# Side-chain edits in a minibinder against a putative ArsR family regulator

The target is a putative bacterial ArsR family transcriptional regulator.

Target sequence: MLENDEADLDETLDELEVVLKALASTRRLKILEWLKDPAAHFPAQVHGDPVEHGACNQFIVDKLGVSQPAGSRHLKVLVDADLVIATPRQGWTYYRRNEPQIAAVARRLTEI

Starting sequence of the 64-residue minibinder: SPFTDDSEEDQNYRRRVAKAYVKMYRKNKGGEGGEAAKAHLKRLIEQEKNPEVRREQERLLAQL

Folding the sequences together gives this model.
Amino acid sequence: MLENDEADLDETLDELEVVLKALASTRRLKILEWLKDPAAHFPAQVHGDPVEHGACNQFIVDKLGVSQPAGSRHLKVLVDADLVIATPRQGWTYYRRNEPQIAAVARRLTEI
Amino acid sequence: SPFTDDSEEDQNYRRRVAKAYVKMYRKNKGGEGGEAAKAHLKRLIEQEKNPEVRREQERLLAQL
């Protein structure tokens, strides 16, 4: 009983730490803000519906103004934290907010 | 407001958007996506007020 409770707590805190580290970046916070309304922030997309799929990787990287590898790394950090969902389409990858996860994280922070 | 100035960073961003459409055209040449990318680039040119940025966008369009 007690050993299972401590292992569950460790796993939960490890998961929270990943999310908090992913949020500890002005650039990644900007990505999350822009993705609240991709049509307002990004150029017209050739593929992928901005409401359903979000914004393509190229447009996000271009708006950040960083190198392609640096932008891809930021997106990977957000995907690994389950804060954004990646959808490959027609040779491009589109990113949208994971609203259920973001809401769950917000609630979890009020419980610390 | 001085905050409406067309900074070098803003100009470079618009150049990158045009280059992204060129990349999308070339990757999707022969399909509806390629023609849509080309149309979006033409619309960017129509809206572009900075003559240096517009000249580069036009140069990019001419390659397609």

All structures and outcomes below are computed predictions about the interface, and none has been checked by experiment.

## Val17→Arg

The first mutant carries Val17→Arg in the binder's first helix and is predicted to bind worse than the starting design. Val17 rests against the target's Pro43, pairing a compact nonpolar side chain with a nonpolar ring. With arginine, the binder cannot be placed reliably, perhaps because a long, charged side chain suits this spot poorly. The starting design remains the current lead.

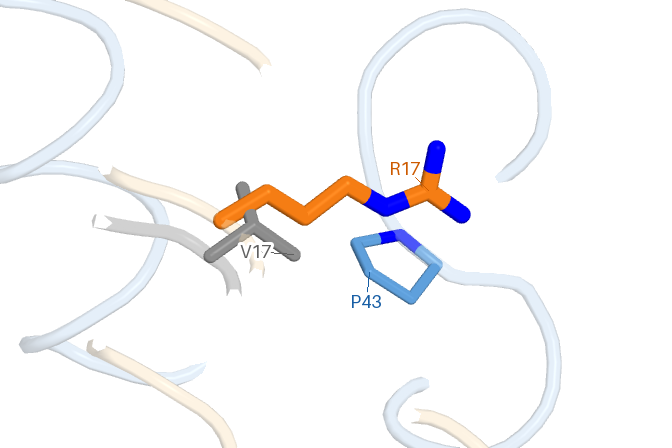
Val17→Arg beside the target's Pro43, with the old side chain in gray, the new one in orange and target residues in blue. Throughout, dashed lines are the polar contacts of just the one model drawn; only those that persist from model to model count as bonds in the text.

## Val17→Glu

At the same position, Val17→Glu gives a predicted loss. Valine's contact with the target's Pro43 gives way to an uncertain binding arrangement. Since both charges fare worse, the likelier problem is the removal of a small hydrophobic group, whatever the sign of its replacement.

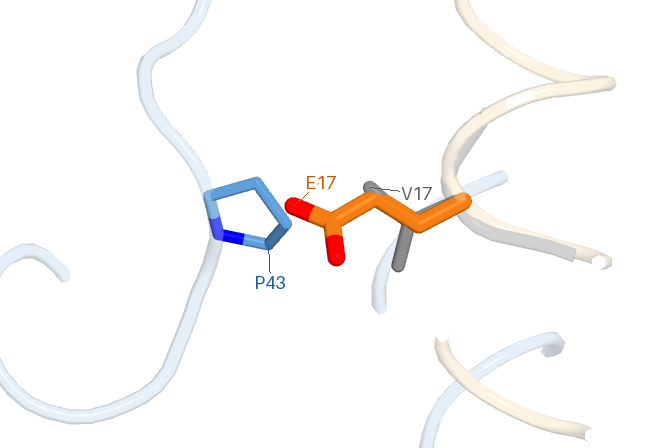
Val17→Glu near the target's Pro43, with the mutant laid onto the earlier design's pose.

## Arg16→Lys

The predicted effect of Arg16→Lys, also in the first helix, is negative. Arg16 lies against the target's Asp62 and hydrogen-bonds to its backbone, whereas the lysine mutant has no dependable placement. Lysine keeps the positive charge, so the reach and hydrogen-bonding geometry of arginine's guanidinium group probably matter.

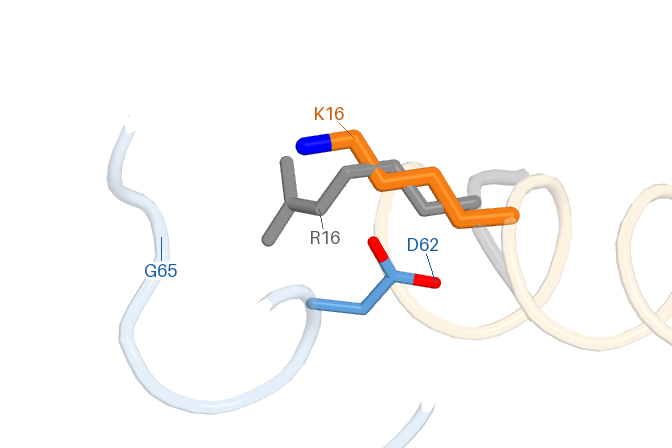
Arg16→Lys with the target's Asp62 and Gly65.

## Tyr21→Phe

Tyr21→Phe, further along the first helix, brings a predicted loss. The tyrosine sits against the target's Pro43 and Phe59 and hydrogen-bonds to the backbone of its Ala44. Phenylalanine lacks only the hydroxyl, yet the modelled complex becomes uncertain, suggesting that this bond helps fix the binder against the target's loop.

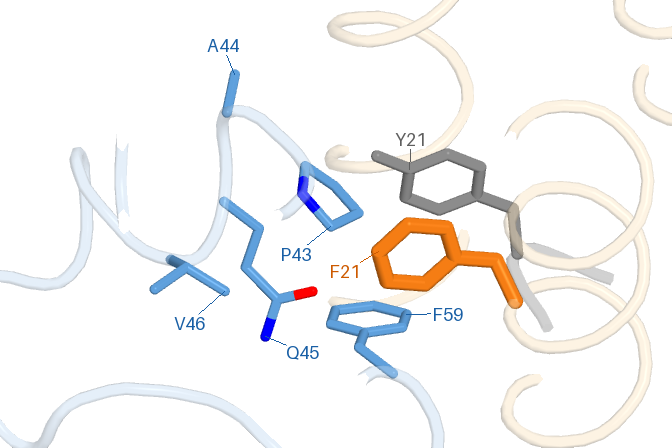
Tyr21→Phe among the target's Pro43, Ala44, Gln45, Val46 and Phe59.

## Tyr21→Ala

The Tyr21→Ala mutant is predicted to bind worse than the current lead. Alanine has neither the hydroxyl that reaches the target's Ala44 nor the ring that meets its Pro43 and Phe59. No clear binding mode emerges, consistent with a need for the whole tyrosine side chain.

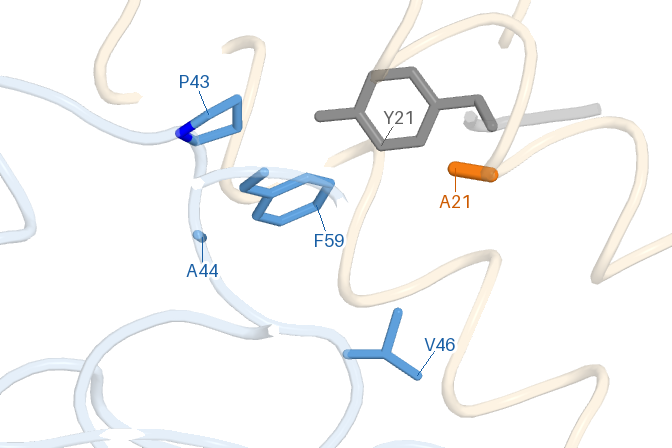
Tyr21→Ala with the target's Pro43, Ala44, Val46 and Phe59.

## Asn28→Glu

Asn28→Glu, late in the first helix, yields a predicted gain. Asparagine only grazes the target's His47, Gln90 and Trp92. Glutamate hydrogen-bonds to His47 and Trp92 and also leans on His47; its extra methylene plausibly brings a good acceptor within reach of their ring NH groups. Although the binder's Met24 loses contact with the target's Val46, this mutant becomes the current lead, and Glu28 is carried forward.

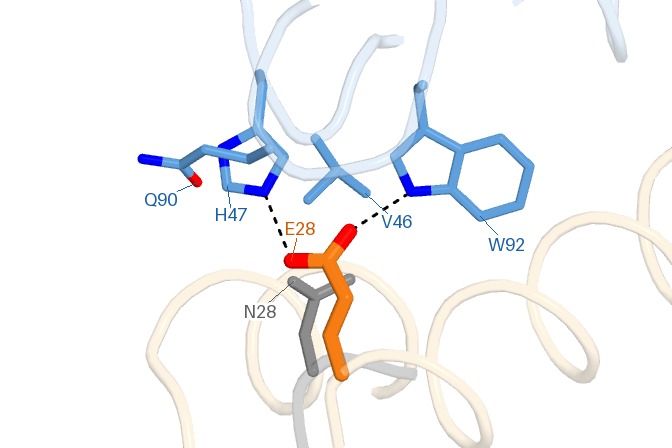
Asn28→Glu with the target's Val46, His47, Gln90 and Trp92.

## Tyr13→Asp

Made on the Glu28 design, Tyr13→Asp causes a large predicted loss. Tyr13, in the first helix, lies across Asp62 and Lys63 of a target helix. With aspartate, the binder's position is unresolved. A short acidic side chain probably cannot cover the same surface, and Asp62 may also repel it.

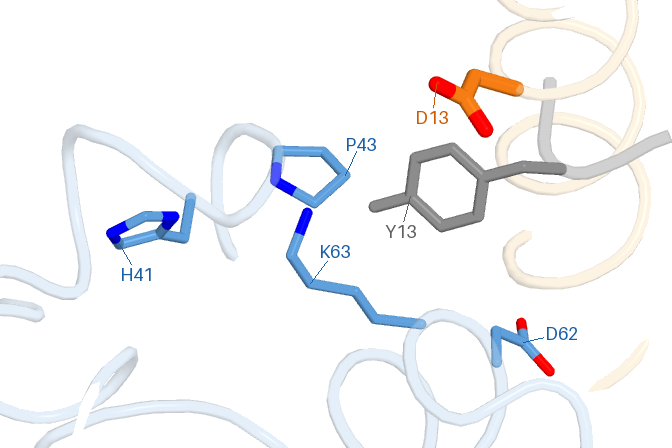
Tyr13→Asp with the target's His41, Pro43, Asp62 and Lys63.

## Tyr13→Arg

With Tyr13→Arg, the predicted effect is strongly negative. Arginine could in principle pair with the target's Asp62, but no trustworthy arrangement replaces tyrosine's packing against Asp62 and Lys63. Charged as this patch is, it appears to favor a broad aromatic ring.

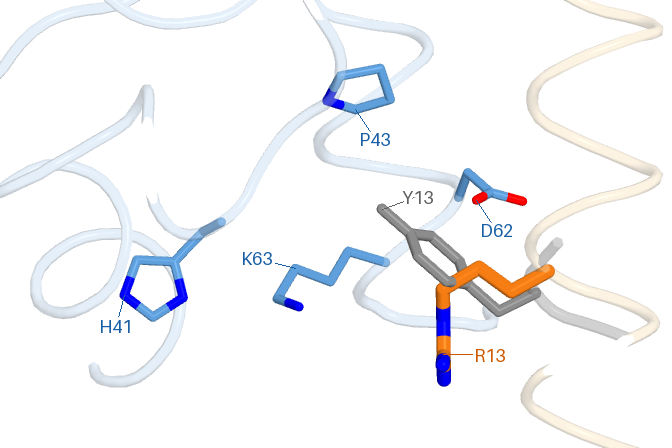
Tyr13→Arg near the target's His41, Pro43, Asp62 and Lys63.

## Val17→Met

The mutant bearing Val17→Met is predicted to bind far worse than the current lead. Methionine meets the target's Pro43 just as valine does, so the contacts do not explain the result. Taken with the arginine and glutamate mutants, it suggests that compact shape matters here and that hydrophobicity alone is insufficient.

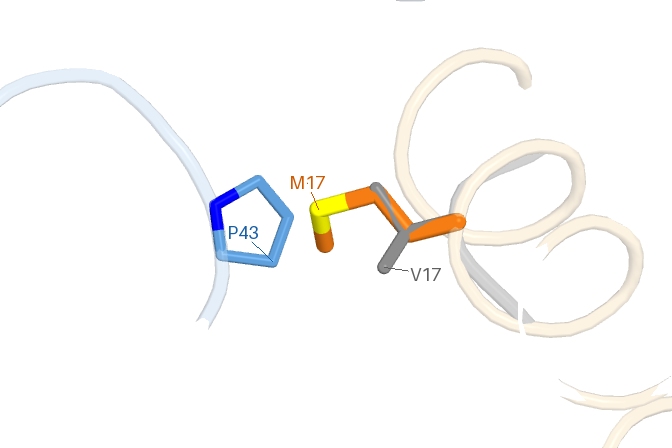
Val17→Met beside the target's Pro43.

## Arg16→Pro

Arg16→Pro produces a large predicted loss. The edit removes the side chain that packs against the target's Asp62 and bonds to its backbone, and the complex is no longer modelled with confidence. Proline also lacks a backbone NH and may distort the helix that carries most of the binder's contacts.

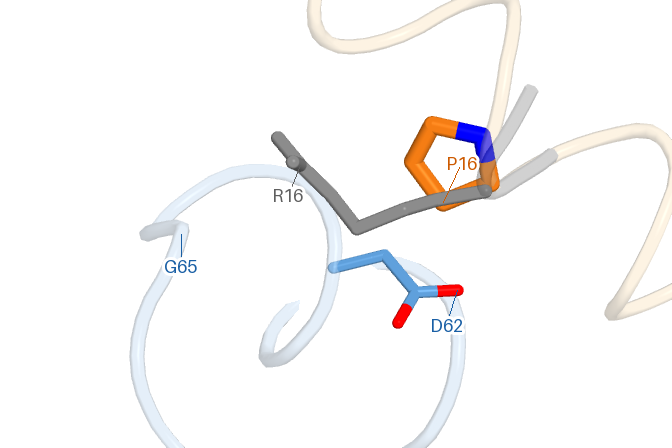
Arg16→Pro with the target's Asp62 and Gly65.

## Met24→Val

For Met24→Val, in the first helix, the predicted effect is strongly negative. In the current lead, methionine nestles against the target's Phe59 and Trp92, aromatic partners that suit its flexible, sulfur-containing chain. The valine mutant finds no convincing placement, possibly because its short, branched side chain cannot reach both rings.

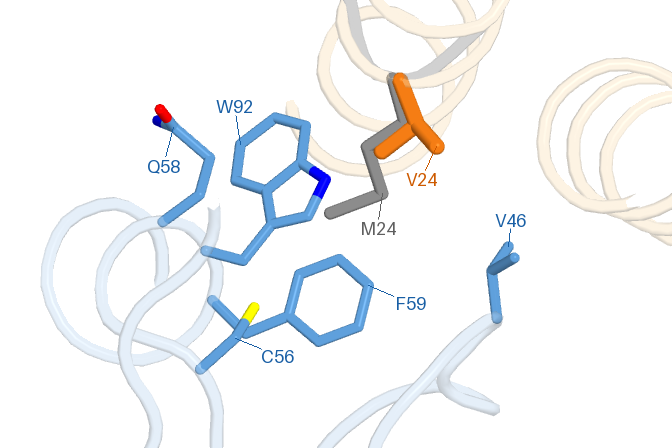
Met24→Val among the target's Val46, Cys56, Gln58, Phe59 and Trp92.

## Ala20→Thr

Ala20→Thr, in the middle of the first helix, produces a large predicted gain. Alanine contacts only the target's Phe59. Threonine keeps that contact, adds packing against the target's Gln58 and hydrogen-bonds to its Asp62; a methyl and a hydroxyl seem well matched to this partly nonpolar, partly polar site. In the binder's second helix, Ala36 also comes to rest on the target's Val46. The current lead now carries both Thr20 and Glu28.

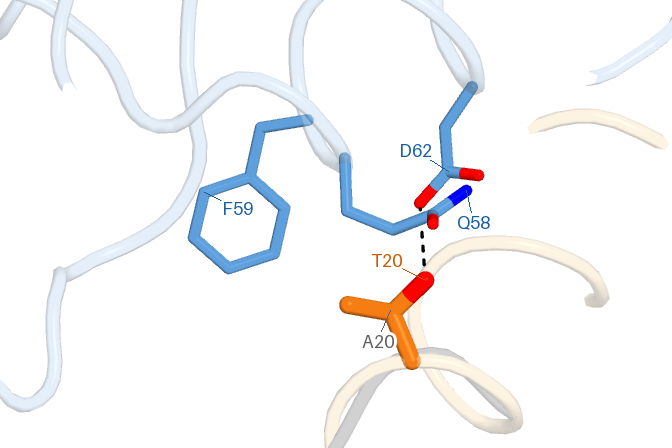
Ala20→Thr with the target's Gln58, Phe59 and Asp62.

## His40→Ser

With His40→Ser in the second helix, the binder is predicted to bind far worse than the current lead. Histidine presses against the target's Ala44, which serine scarcely reaches, and the binder's Ala36 loses the target's Val46. The binder's Tyr21 picks up Val46 and its Glu28 gains a hydrogen bond to the target's Trp92, but these apparently do not compensate. The second helix may need bulk here to stay against the loop.

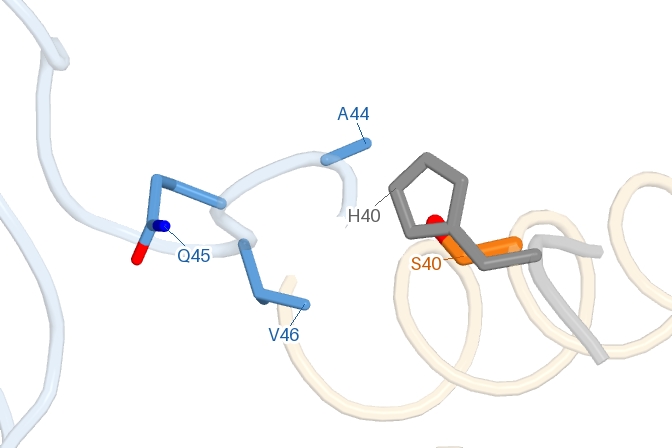
His40→Ser with the target's Ala44, Gln45 and Val46.

## Lys23→Arg

Lys23→Arg, in the first helix, leaves predicted binding essentially unchanged. Lysine hydrogen-bonds to the target's Gln58, while arginine merely brushes Gln58 and Trp92. That bond therefore seems dispensable, at least when the positive charge is retained. The current lead keeps lysine.

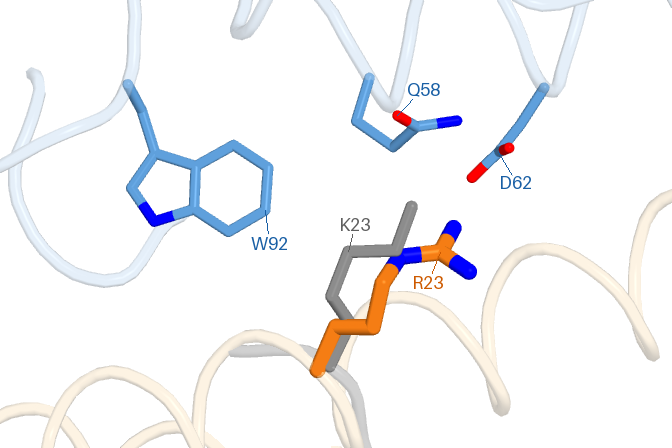
Lys23→Arg with the target's Gln58, Asp62 and Trp92.

## Tyr13→Lys

Tyr13→Lys results in a large predicted loss. Without the ring lying over the target's Asp62 and Lys63, the binder again lacks a well-defined position. Aspartate, arginine and lysine all fare poorly, which points to lost aromatic packing as the shared cause.

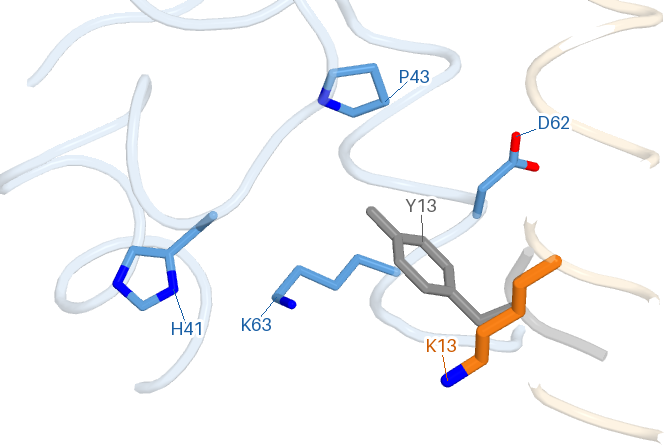
Tyr13→Lys alongside the target's His41, Pro43, Asp62 and Lys63.

## Glu9→Pro

Early in the first helix, Glu9→Pro has a negative predicted effect. Glutamate makes only glancing contact with the target's Gly65, and proline has no consistent partner, while the binder's Phe3 gains contact with the target's Pro43. These changes do not readily explain the loss; an altered start to the helix is one possibility.

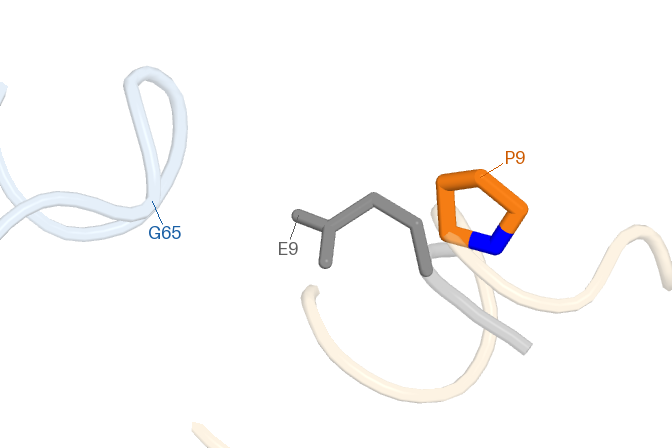
Glu9→Pro near the target's Gly65.

## His40→Phe

The His40→Phe mutant is predicted to bind about as well as the current lead. Phenylalanine preserves the packing against the target's Ala44 and extends it to Val46, with no clear benefit. Set beside the serine result, this suggests that a ring's bulk matters more than histidine's polarity. His40 is retained.

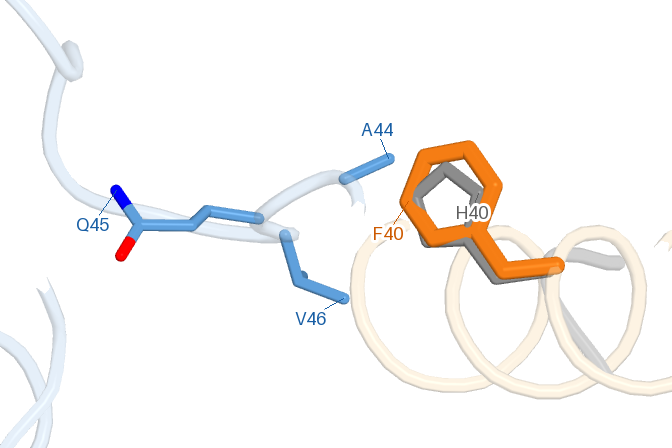
His40→Phe with the target's Ala44, Gln45 and Val46.

## Tyr21→Ile

The predicted effect of Tyr21→Ile is strongly negative. Isoleucine is hydrophobic, but offers no flat ring to the target's Pro43 and Phe59 and no hydroxyl to its Ala44 backbone, and the mutant's docking is uncertain. As with phenylalanine and alanine, the inference is that this site needs ring and hydroxyl together.

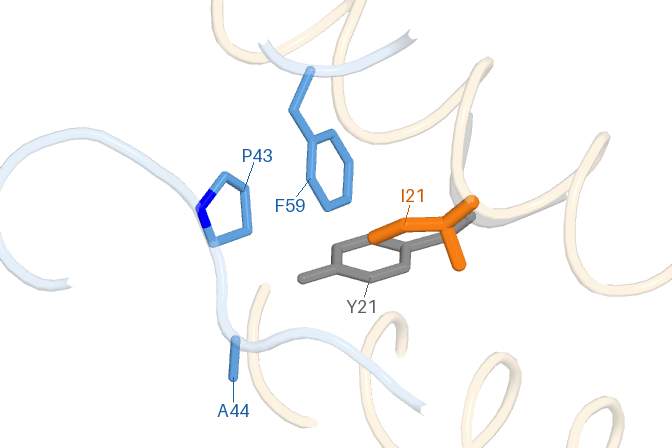
Tyr21→Ile with the target's Pro43, Ala44 and Phe59.

## Lys23→Glu

Lys23→Glu gives a predicted loss. Glutamate lies against the target's Trp92 and lacks lysine's hydrogen bond to the target's Gln58. Arginine gives up that bond at no evident cost, so charge reversal is the likelier cause, perhaps through repulsion from the target's Asp62.

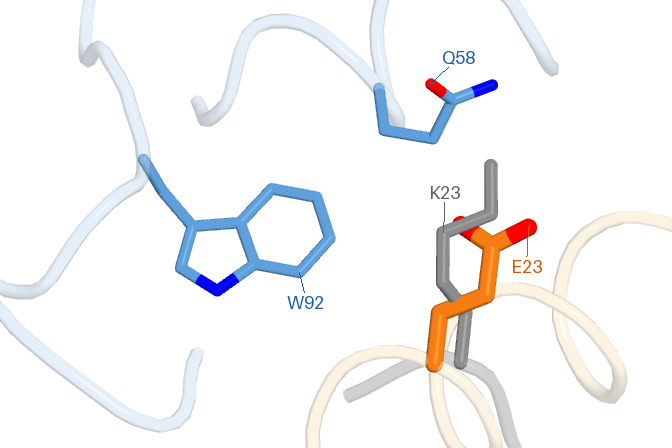
Lys23→Glu with the target's Gln58 and Trp92.

## The design with Ala20→Thr and Asn28→Glu

The best design of the series differs from the start by Ala20→Thr and Asn28→Glu. It is predicted to bind far better than the starting design, and its interface is modelled with confidence.

Final sequence: SPFTDDSEEDQNYRRRVAKTYVKMYRKEKGGEGGEAAKAHLKRLIEQEKNPEVRREQERLLAQL

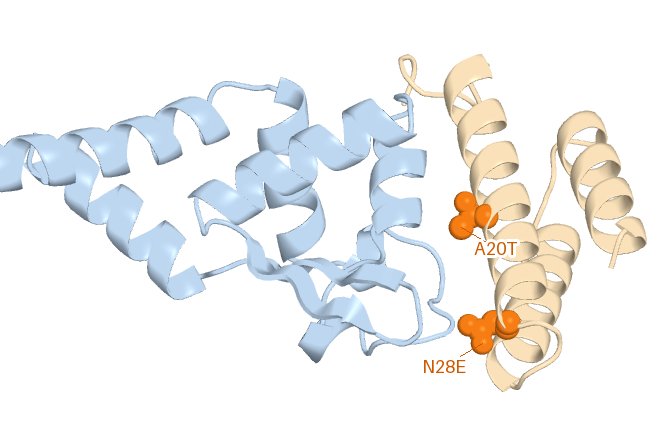
The whole final complex, with the target in pale blue, the binder in pale orange and the side chains from Ala20→Thr and Asn28→Glu as orange spheres.

## What the predictions favor

The binder's first helix carries most of the interface. Facing the target helix that bears Gln58, Phe59, Asp62 and Lys63, the predictions favor an aromatic tyrosine at binder position 13, arginine at 16 and threonine at 20, which both packs and hydrogen-bonds. Toward the target's Pro43 and Ala44, they favor a compact valine at 17 and tyrosine, hydroxyl included, at 21.

Further along, a long nonpolar methionine at binder position 24 spans the target's Phe59 and Trp92, and glutamate at 28 reaches its His47. Position 23 accepts lysine or arginine. The binder's Lys27 contacts the target's Gly91 and Trp92, although no edit tests its importance. On the second helix, Ala36 meets the target's Val46, and position 40 does best with a ring, histidine or phenylalanine, against the target's Ala44.

The predictions disfavor charged residues at binder position 13, longer side chains at 17, proline at 9 or 16, an acid at 23, and shortening to valine at 24 or serine at 40. Even the conservative Arg16→Lys and Tyr21→Phe bring predicted losses, so the groups at these positions that hydrogen-bond to the target's backbone appear worth preserving exactly.